Biochemist: The target is a PTS EIIA type-4 domain-containing protein from Bacilli: MIAILVGSHGNYAKEALKSAEMVIGEQKNTAYFTLTEMMDLSMTIEAAEVAYQSLDKETGTLILTDIVGGTPTNVATVLKKKGKNISLLAGFNMPLLLEALLNREQELEELVVYLKELFEGTLTEII

The starting nanobody, numbered sequentially rather than by antibody convention, is: QVQLVESGGGLVQPGGSLRLSCAASGSVSDLFSMGWYRQAPGEQRESVASMFNSGEAYYADSVKGRFTISRDNAKNTVALQMNSLKPEDTAVYYCHADTRVLFRRIRYWGQGTQVTVSS

Backbone model:
Amino acid sequence: MIAILVGSHGNYAKEALKSAEMVIGEQKNTAYFTLTEMMDLSMTIEAAEVAYQSLDKETGTLILTDIVGGTPTNVATVLKKKGKNISLLAGFNMPLLLEALLNREQELEELVVYLKELFEGTLTEII
Amino acid sequence: QVQLVESGGGLVQPGGSLRLSCAASGSVSDLFSMGWYRQAPGEQRESVASMFNSGEAYYADSVKGRFTISRDNAKNTVALQMNSLKPEDTAVYYCHADTRVLFRRIRYWGQGTQVTVSS
Repeated sequence: MIAILVGSHGNYAKEALKSAEMVIGEQKNTAYFTLTEMMDLSMTIEAAEVAYQSLDKETGTLILTDIVGGTPTNVATVLKKKGKNISLLAGFNMPLLLEALLNREQELEELVVYLKELFEGTLTEII
Repeated sequence: QVQLVESGGGLVQPGGSLRLSCAASGSVSDLFSMGWYRQAPGEQRESVASMFNSGEAYYADSVKGRFTISRDNAKNTVALQMNSLKPEDTAVYYCHADTRVLFRRIRYWGQGTQVTVSS
């Protein structure tokens, strides 16, 4: 199944995965990395590498990060350039994370197209 | 409660063309995407192409440049134009249509149509 690596400023990635598991149960082949106030770029790259290496990468890896242009996204870009069969989406939310976790039995490119199509529908005004 | 009916399969020589069509009926107001999978004898079912309401499409690498998916959202139909067919394209082609309920994807399948590419 597609590996999912989540990166963020602070504990957002960790808590997002925890919250997702409250909704859909325990998820295998997932990891996260965190930029804390005490970390520089090289420490963050190392943390992301450790998380990435913990994954089963045979069917590809989807990296989700909090914000385009942020350090977690820059770190994920480094991983994407060095690795194989990696896709990177910046700016995820809870509905997108849930759908990413539930639809990992397809090709990585197909999952990415699906998630991009989903995204506009993830913010709903309740009338 | 979505029903799918495929048509357009058949026998064709290598290099030939076929057009598959699929019509969805029933509870179709919630369709999110439609597309095609195929399965050759003794092989796993594989994705061929899919199209979302936006017109964005996915194609498997093995069919890029040869196959074109199109969709008529008003009629809830999807078509697959298959050009430059090869013996390797021989399979049963299954139409699928997807809906979503909350964060769950629900996929409906057609019965399949046989495509045979041989001399």

Structural biologist: Every structure and binding outcome here is computed, and none is measured.

Biochemist: What happens in the first round, F32V+F103Y?

Structural biologist: The binder's Phe32, in CDR1, rests against target Tyr114 and Glu117. Its Phe103, in CDR3, meets a largely hydrophobic target patch of Val23, Ile24, Leu98, Glu99 and Leu102. The variant is predicted to bind far more weakly, with no reliable pose. Valine may be too short, but neither change is tested alone.

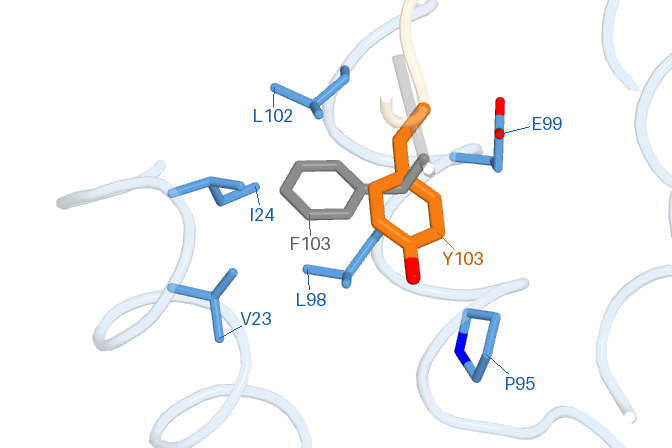
F103Y is shown with the old side chain gray, the new one orange and target residues, including Val23, Leu98 and Leu102, blue. In every panel, a dashed line is a polar contact in that particular model; some don't hold up in repeat predictions, and the text doesn't count them.

Biochemist: And F52S+R104H?

Structural biologist: In CDR2, Phe52 lies against Val113, Tyr114 and Glu117 on a target helix, while binder Arg104 grazes target Glu99. This pair is predicted to bind much more weakly. Its placement is uncertain, though serine plausibly leaves that helix uncovered.

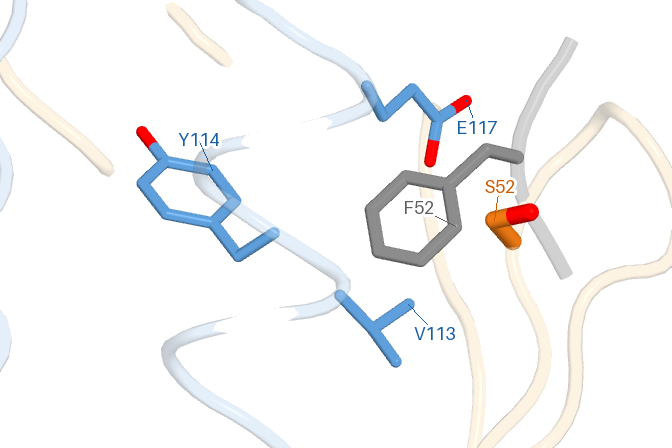
F52S is shown beside target Val113, Tyr114 and Glu117.

Biochemist: What about F52D+Y58L+R105K?

Structural biologist: Besides Phe52, this replaces binder Tyr58, which touches target Glu109 and Glu110, and binder Arg105, which hydrogen-bonds to target Gln106 and leans on Tyr114. It is predicted to bind far more weakly, and no convincing complex emerges. Aspartate near target Glu117 could add repulsion.

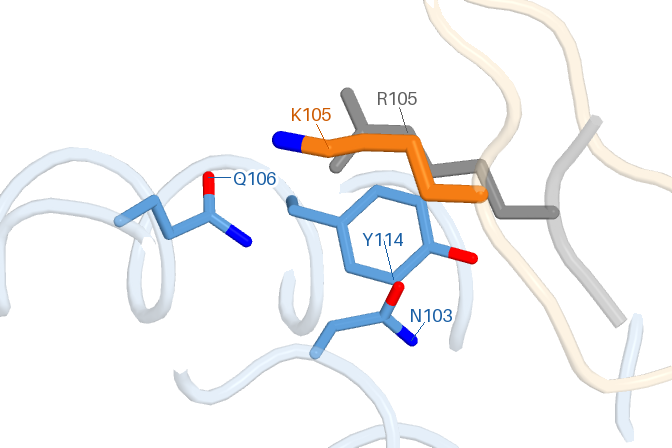
R105K appears with target Asn103, Gln106 and Tyr114.

Biochemist: How does R100Y+F103V fare?

Structural biologist: Binder Arg100 forms a salt bridge with target Glu99 and touches Leu118, while binder Phe103 covers the hydrophobic patch. The design is predicted to bind much more weakly. With the pose unreliable, I can only suspect the lost charge and reduced bulk.

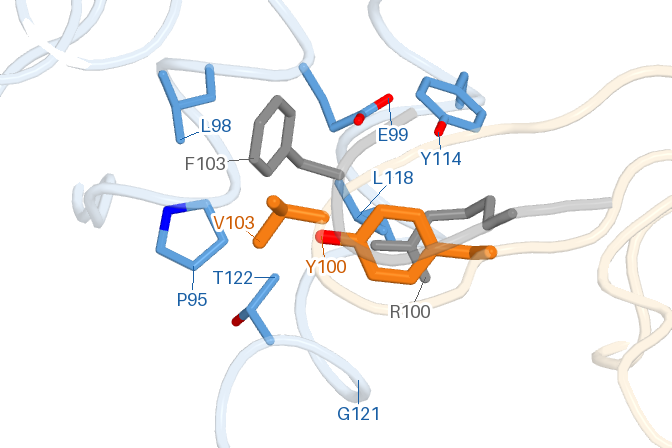
R100Y+F103V is shown near target Leu98, Glu99, Tyr114 and Leu118.

Biochemist: And E56L+L102G+R105T?

Structural biologist: Binder Glu56 sits against the similarly charged target Glu117. The binder's own Leu102 brushes target Glu99, and its Arg105 meets target Gln106 and Tyr114. Together the changes give a design predicted to bind far more weakly, without a dependable pose. Losing arginine or loosening CDR3 with glycine may outweigh any relief from repulsion.

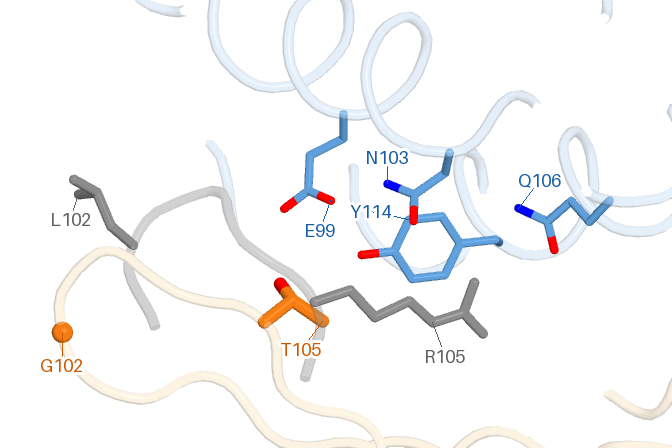
L102G+R105T is overlaid on the earlier design's pose, near target Glu99, Asn103, Gln106 and Tyr114.

Biochemist: What does F32Y+F52V+S54T do?

Structural biologist: Both binder phenylalanines contact target Tyr114 and Glu117, and binder Ser54 hydrogen-bonds to that glutamate. This version is predicted to bind much more weakly. Its contacts are uncertain, but removing the ring at 52 may again matter.

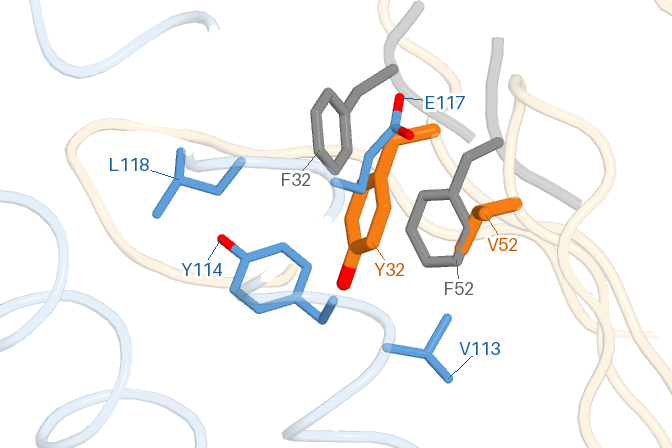
F32Y+F52V appears beside target Val113, Tyr114, Glu117 and Leu118.

Biochemist: How about S33T+E56T?

Structural biologist: Binder Ser33 has no consistent contact, and Glu56 faces the target's Glu117. The pair is predicted to bind more tightly and replaces the starting design as the baseline. Thr56 hydrogen-bonds to Glu117, binder Arg105 gains a hydrogen bond to target Asn103, and Thr33 finds no steady partner. Trading a repelling carboxylate for a hydroxyl donor is the likely benefit, although Thr33 could contribute indirectly.

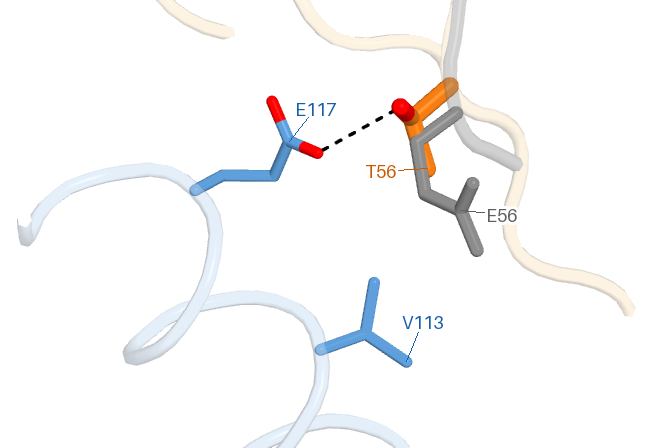
E56T is shown with target Val113 and Glu117.

Biochemist: What comes of Y58E+R105K?

Structural biologist: In this baseline, Tyr58 touches target Glu109, Glu110 and Val113, and binder Arg105 meets target Asn103 and Tyr114. The variant is predicted to bind more weakly. Lys105 keeps both partners and adds target Gln106, but Glu58 retains only Val113. In the framework, Ser47 loses its hydrogen bond to target Glu110, and Lys64 its salt bridge to target Glu109. That acidic patch probably repels the added glutamate.

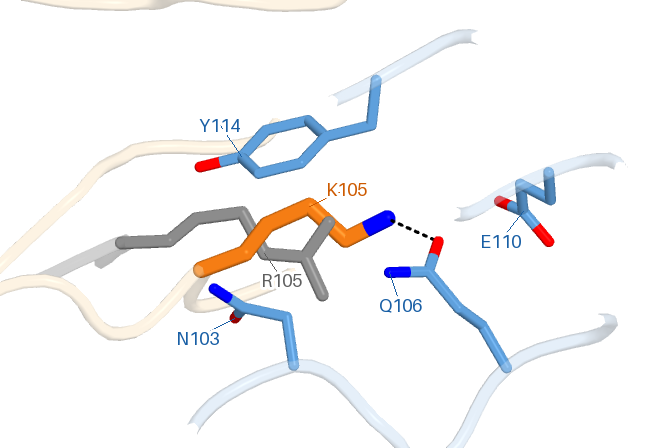
R105K appears among target Asn103, Gln106, Glu110 and Tyr114.

Biochemist: And F32L+R105M?

Structural biologist: Binder Phe32 contacts target Tyr114, Glu117 and Leu118, while binder Arg105 hydrogen-bonds to target Asn103. With both replaced, the nanobody is predicted to bind far more weakly and cannot be placed reliably. Aliphatic side chains may be poor substitutes for a flat ring and a hydrogen-bond donor.

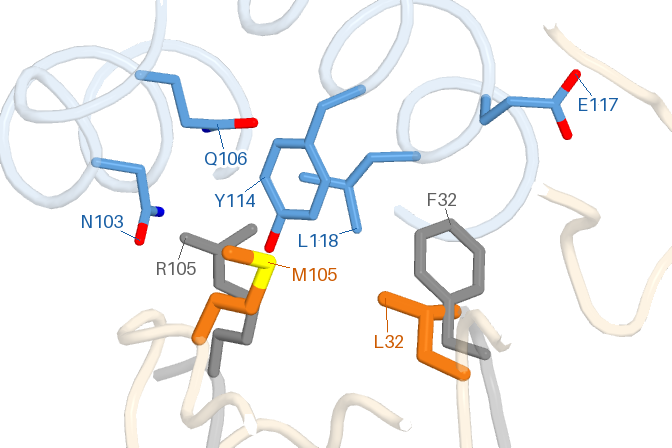
F32L+R105M is shown with target Asn103, Gln106, Tyr114, Glu117 and Leu118.

Biochemist: What about S54Y+Y58R+F103S?

Structural biologist: Binder Ser54, Tyr58 and Phe103 engage the target's Glu117, acidic patch and hydrophobic patch, respectively. This combination is predicted to bind much more weakly. No trustworthy pose shows why, though a small polar serine seems ill suited to covering hydrophobic residues.

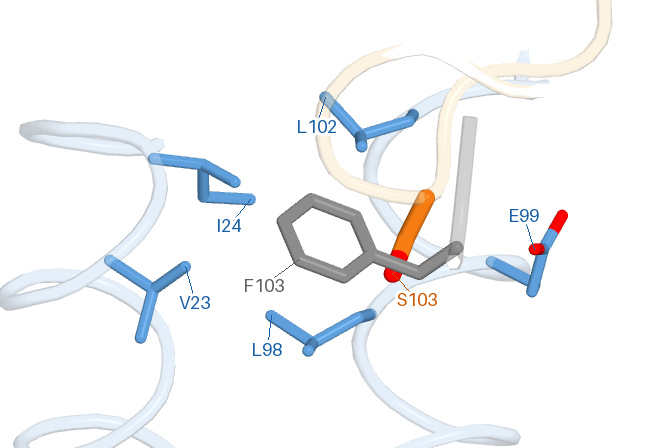
F103S appears beside target Val23, Ile24, Leu98, Glu99 and Leu102.

Biochemist: How does F52Y+N53K do?

Structural biologist: Binder Phe52 covers target Val113, Tyr114 and Glu117, while binder Asn53 has no regular partner. Predicted to bind more tightly, this design becomes the baseline. Tyr52 keeps the same neighbours and Lys53 makes no steady contact, so the contacts don't explain the gain. Extra positive charge might suit this acidic surface.

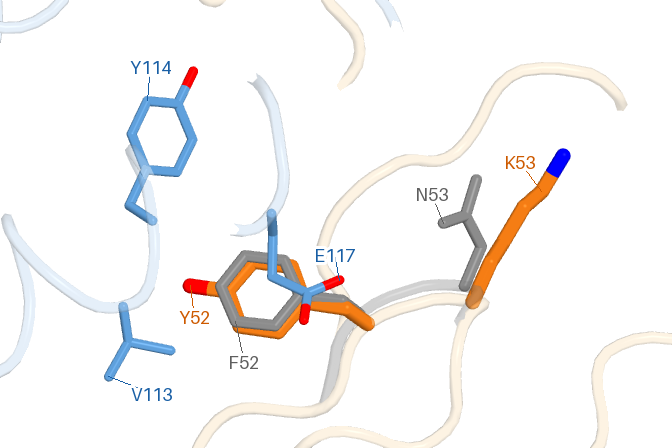
F52Y+N53K is shown near target Val113, Tyr114 and Glu117.

Biochemist: And V101E+L102G?

Structural biologist: In CDR3, Val101 makes no lasting contact and Leu102 only skims target Glu99. The result is predicted to bind more weakly, although its contacts are essentially unchanged. Added negative charge or a floppier loop could be responsible.

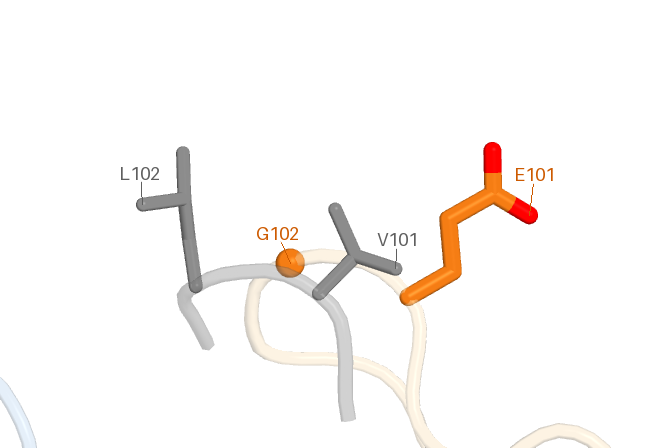
V101E+L102G is shown with no target residue close enough to draw.

Biochemist: What happens with F32W+R105Y?

Structural biologist: Binder Phe32 touches target Tyr114, Glu117 and Leu118, and binder Arg105 now hydrogen-bonds to both target Asn103 and Gln106. The variant is predicted to bind far more weakly. Trp32 keeps only Glu117, while Tyr105 stays in contact but hydrogen-bonds only through its backbone, to Asn103. New hydrogen bonds elsewhere apparently cannot compensate, suggesting that these bulky rings fit poorly.

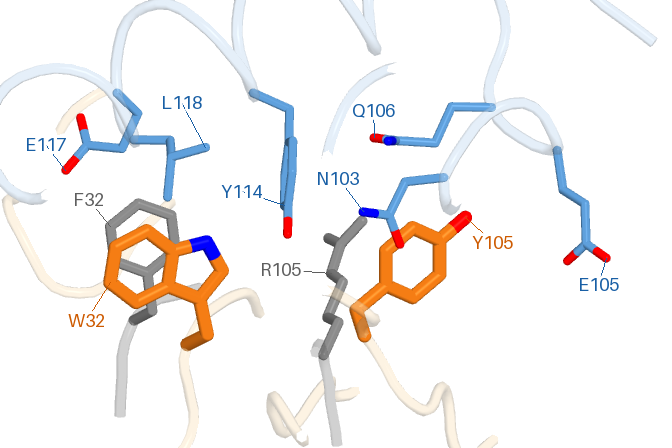
F32W+R105Y appears with target Asn103, Gln106, Tyr114, Glu117 and Leu118.

Biochemist: And T33Y+R105L?

Structural biologist: Binder Thr33 lightly contacts target Tyr114, which binder Arg105 also rests on while bonding to the target loop. This pair is predicted to bind much more weakly, with its position unresolved. Leucine cannot make those side-chain hydrogen bonds, and tyrosine may crowd the interface.

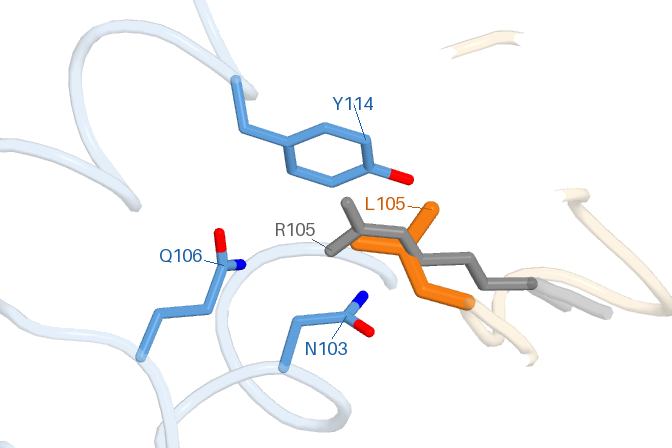
R105L is shown beside target Asn103, Gln106 and Tyr114.

Biochemist: What about T56S+F103Y+R107H?

Structural biologist: Binder Thr56 hydrogen-bonds to target Glu117, binder Phe103 covers the hydrophobic patch, and binder Arg107 grazes target Asn103 and Gln106. The design is predicted to bind more tightly, so all three changes join the baseline. Ser56 and Tyr103 preserve the earlier contacts, His107 has no steady partner, and binder Arg104 now rests on target Leu102. No single change can take the credit, but tolerance of Tyr103 here points toward F32V as the first round's problem.

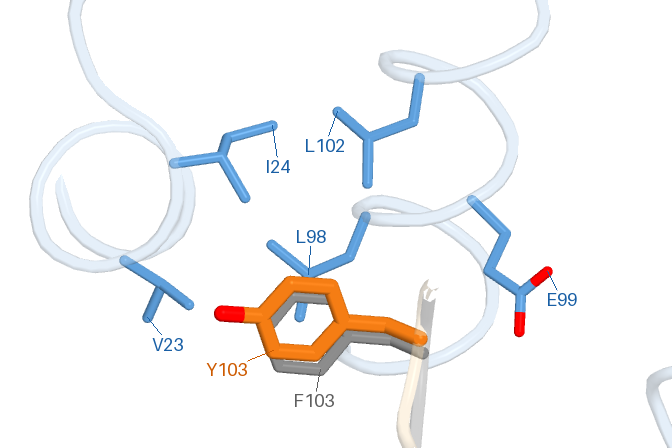
F103Y appears with target Val23, Ile24, Leu98, Glu99 and Leu102.

Biochemist: How does S54R+R100N fare?

Structural biologist: Binder Ser54 hydrogen-bonds to target Glu117, and binder Arg100 pairs with target Glu99. This variant is predicted to bind more weakly. Arg54 forms salt bridges with target Glu117 and Glu120, and Asn100 hydrogen-bonds to target Glu99 and Tyr114. However, the Glu99 salt bridge disappears, and binder Tyr103 loses target Val23, Ile24 and Leu102. Those losses may outweigh the new polar contacts.

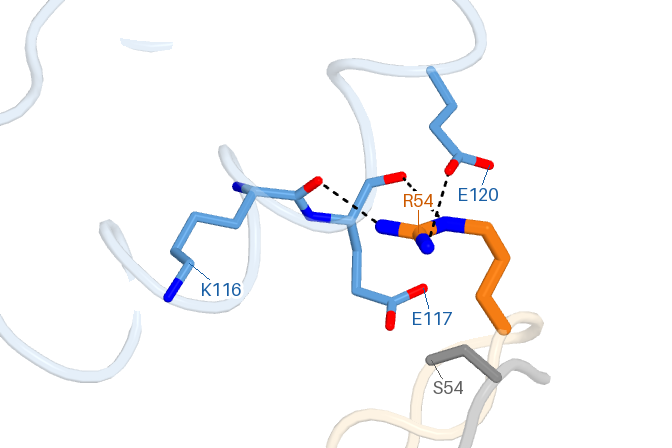
S54R is shown near target Lys116, Glu117 and Glu120.

Biochemist: Which design is best overall?

Structural biologist: The one carrying S33T+F52Y+N53K+E56S+F103Y+R107H, which has a confidently modelled interface and is predicted to bind far more tightly than the start: QVQLVESGGGLVQPGGSLRLSCAASGSVSDLFTMGWYRQAPGEQRESVASMYKSGSAYYADSVKGRFTISRDNAKNTVALQMNSLKPEDTAVYYCHADTRVLYRRIHYWGQGTQVTVSS

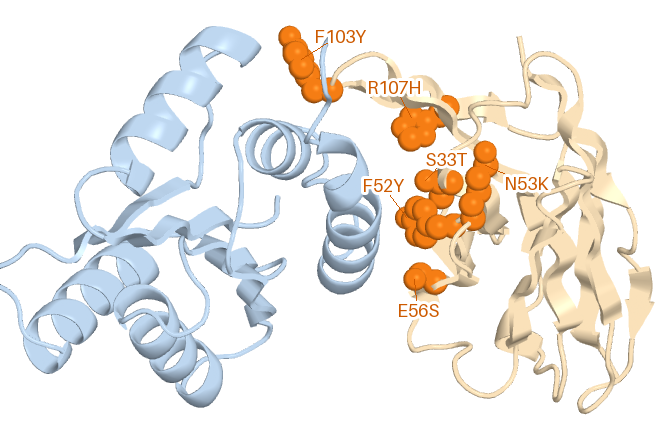
The whole final complex shows the target pale blue, the binder pale orange and side chains that differ from the start as orange spheres.

Biochemist: So what does this target want from a binder?

Structural biologist: The predictions favor aromatic rings on its helices: binder Phe32 and Tyr52 around target Tyr114, binder Tyr58 against target Glu109 and Glu110, and phenylalanine or tyrosine at binder position 103 over the hydrophobic patch. They also favor small hydroxyl side chains at binder positions 54 and 56 for target Glu117, Arg100 for target Glu99, and Arg105 for target Asn103 and Gln106. Framework Ser47 and Lys64 add polar links to the acidic patch.

They disfavor acidic side chains near the target's glutamates, shrinking the interface rings, tryptophan at 32, and replacing either of those arginines. Since every round combines changes, each preference remains an inference.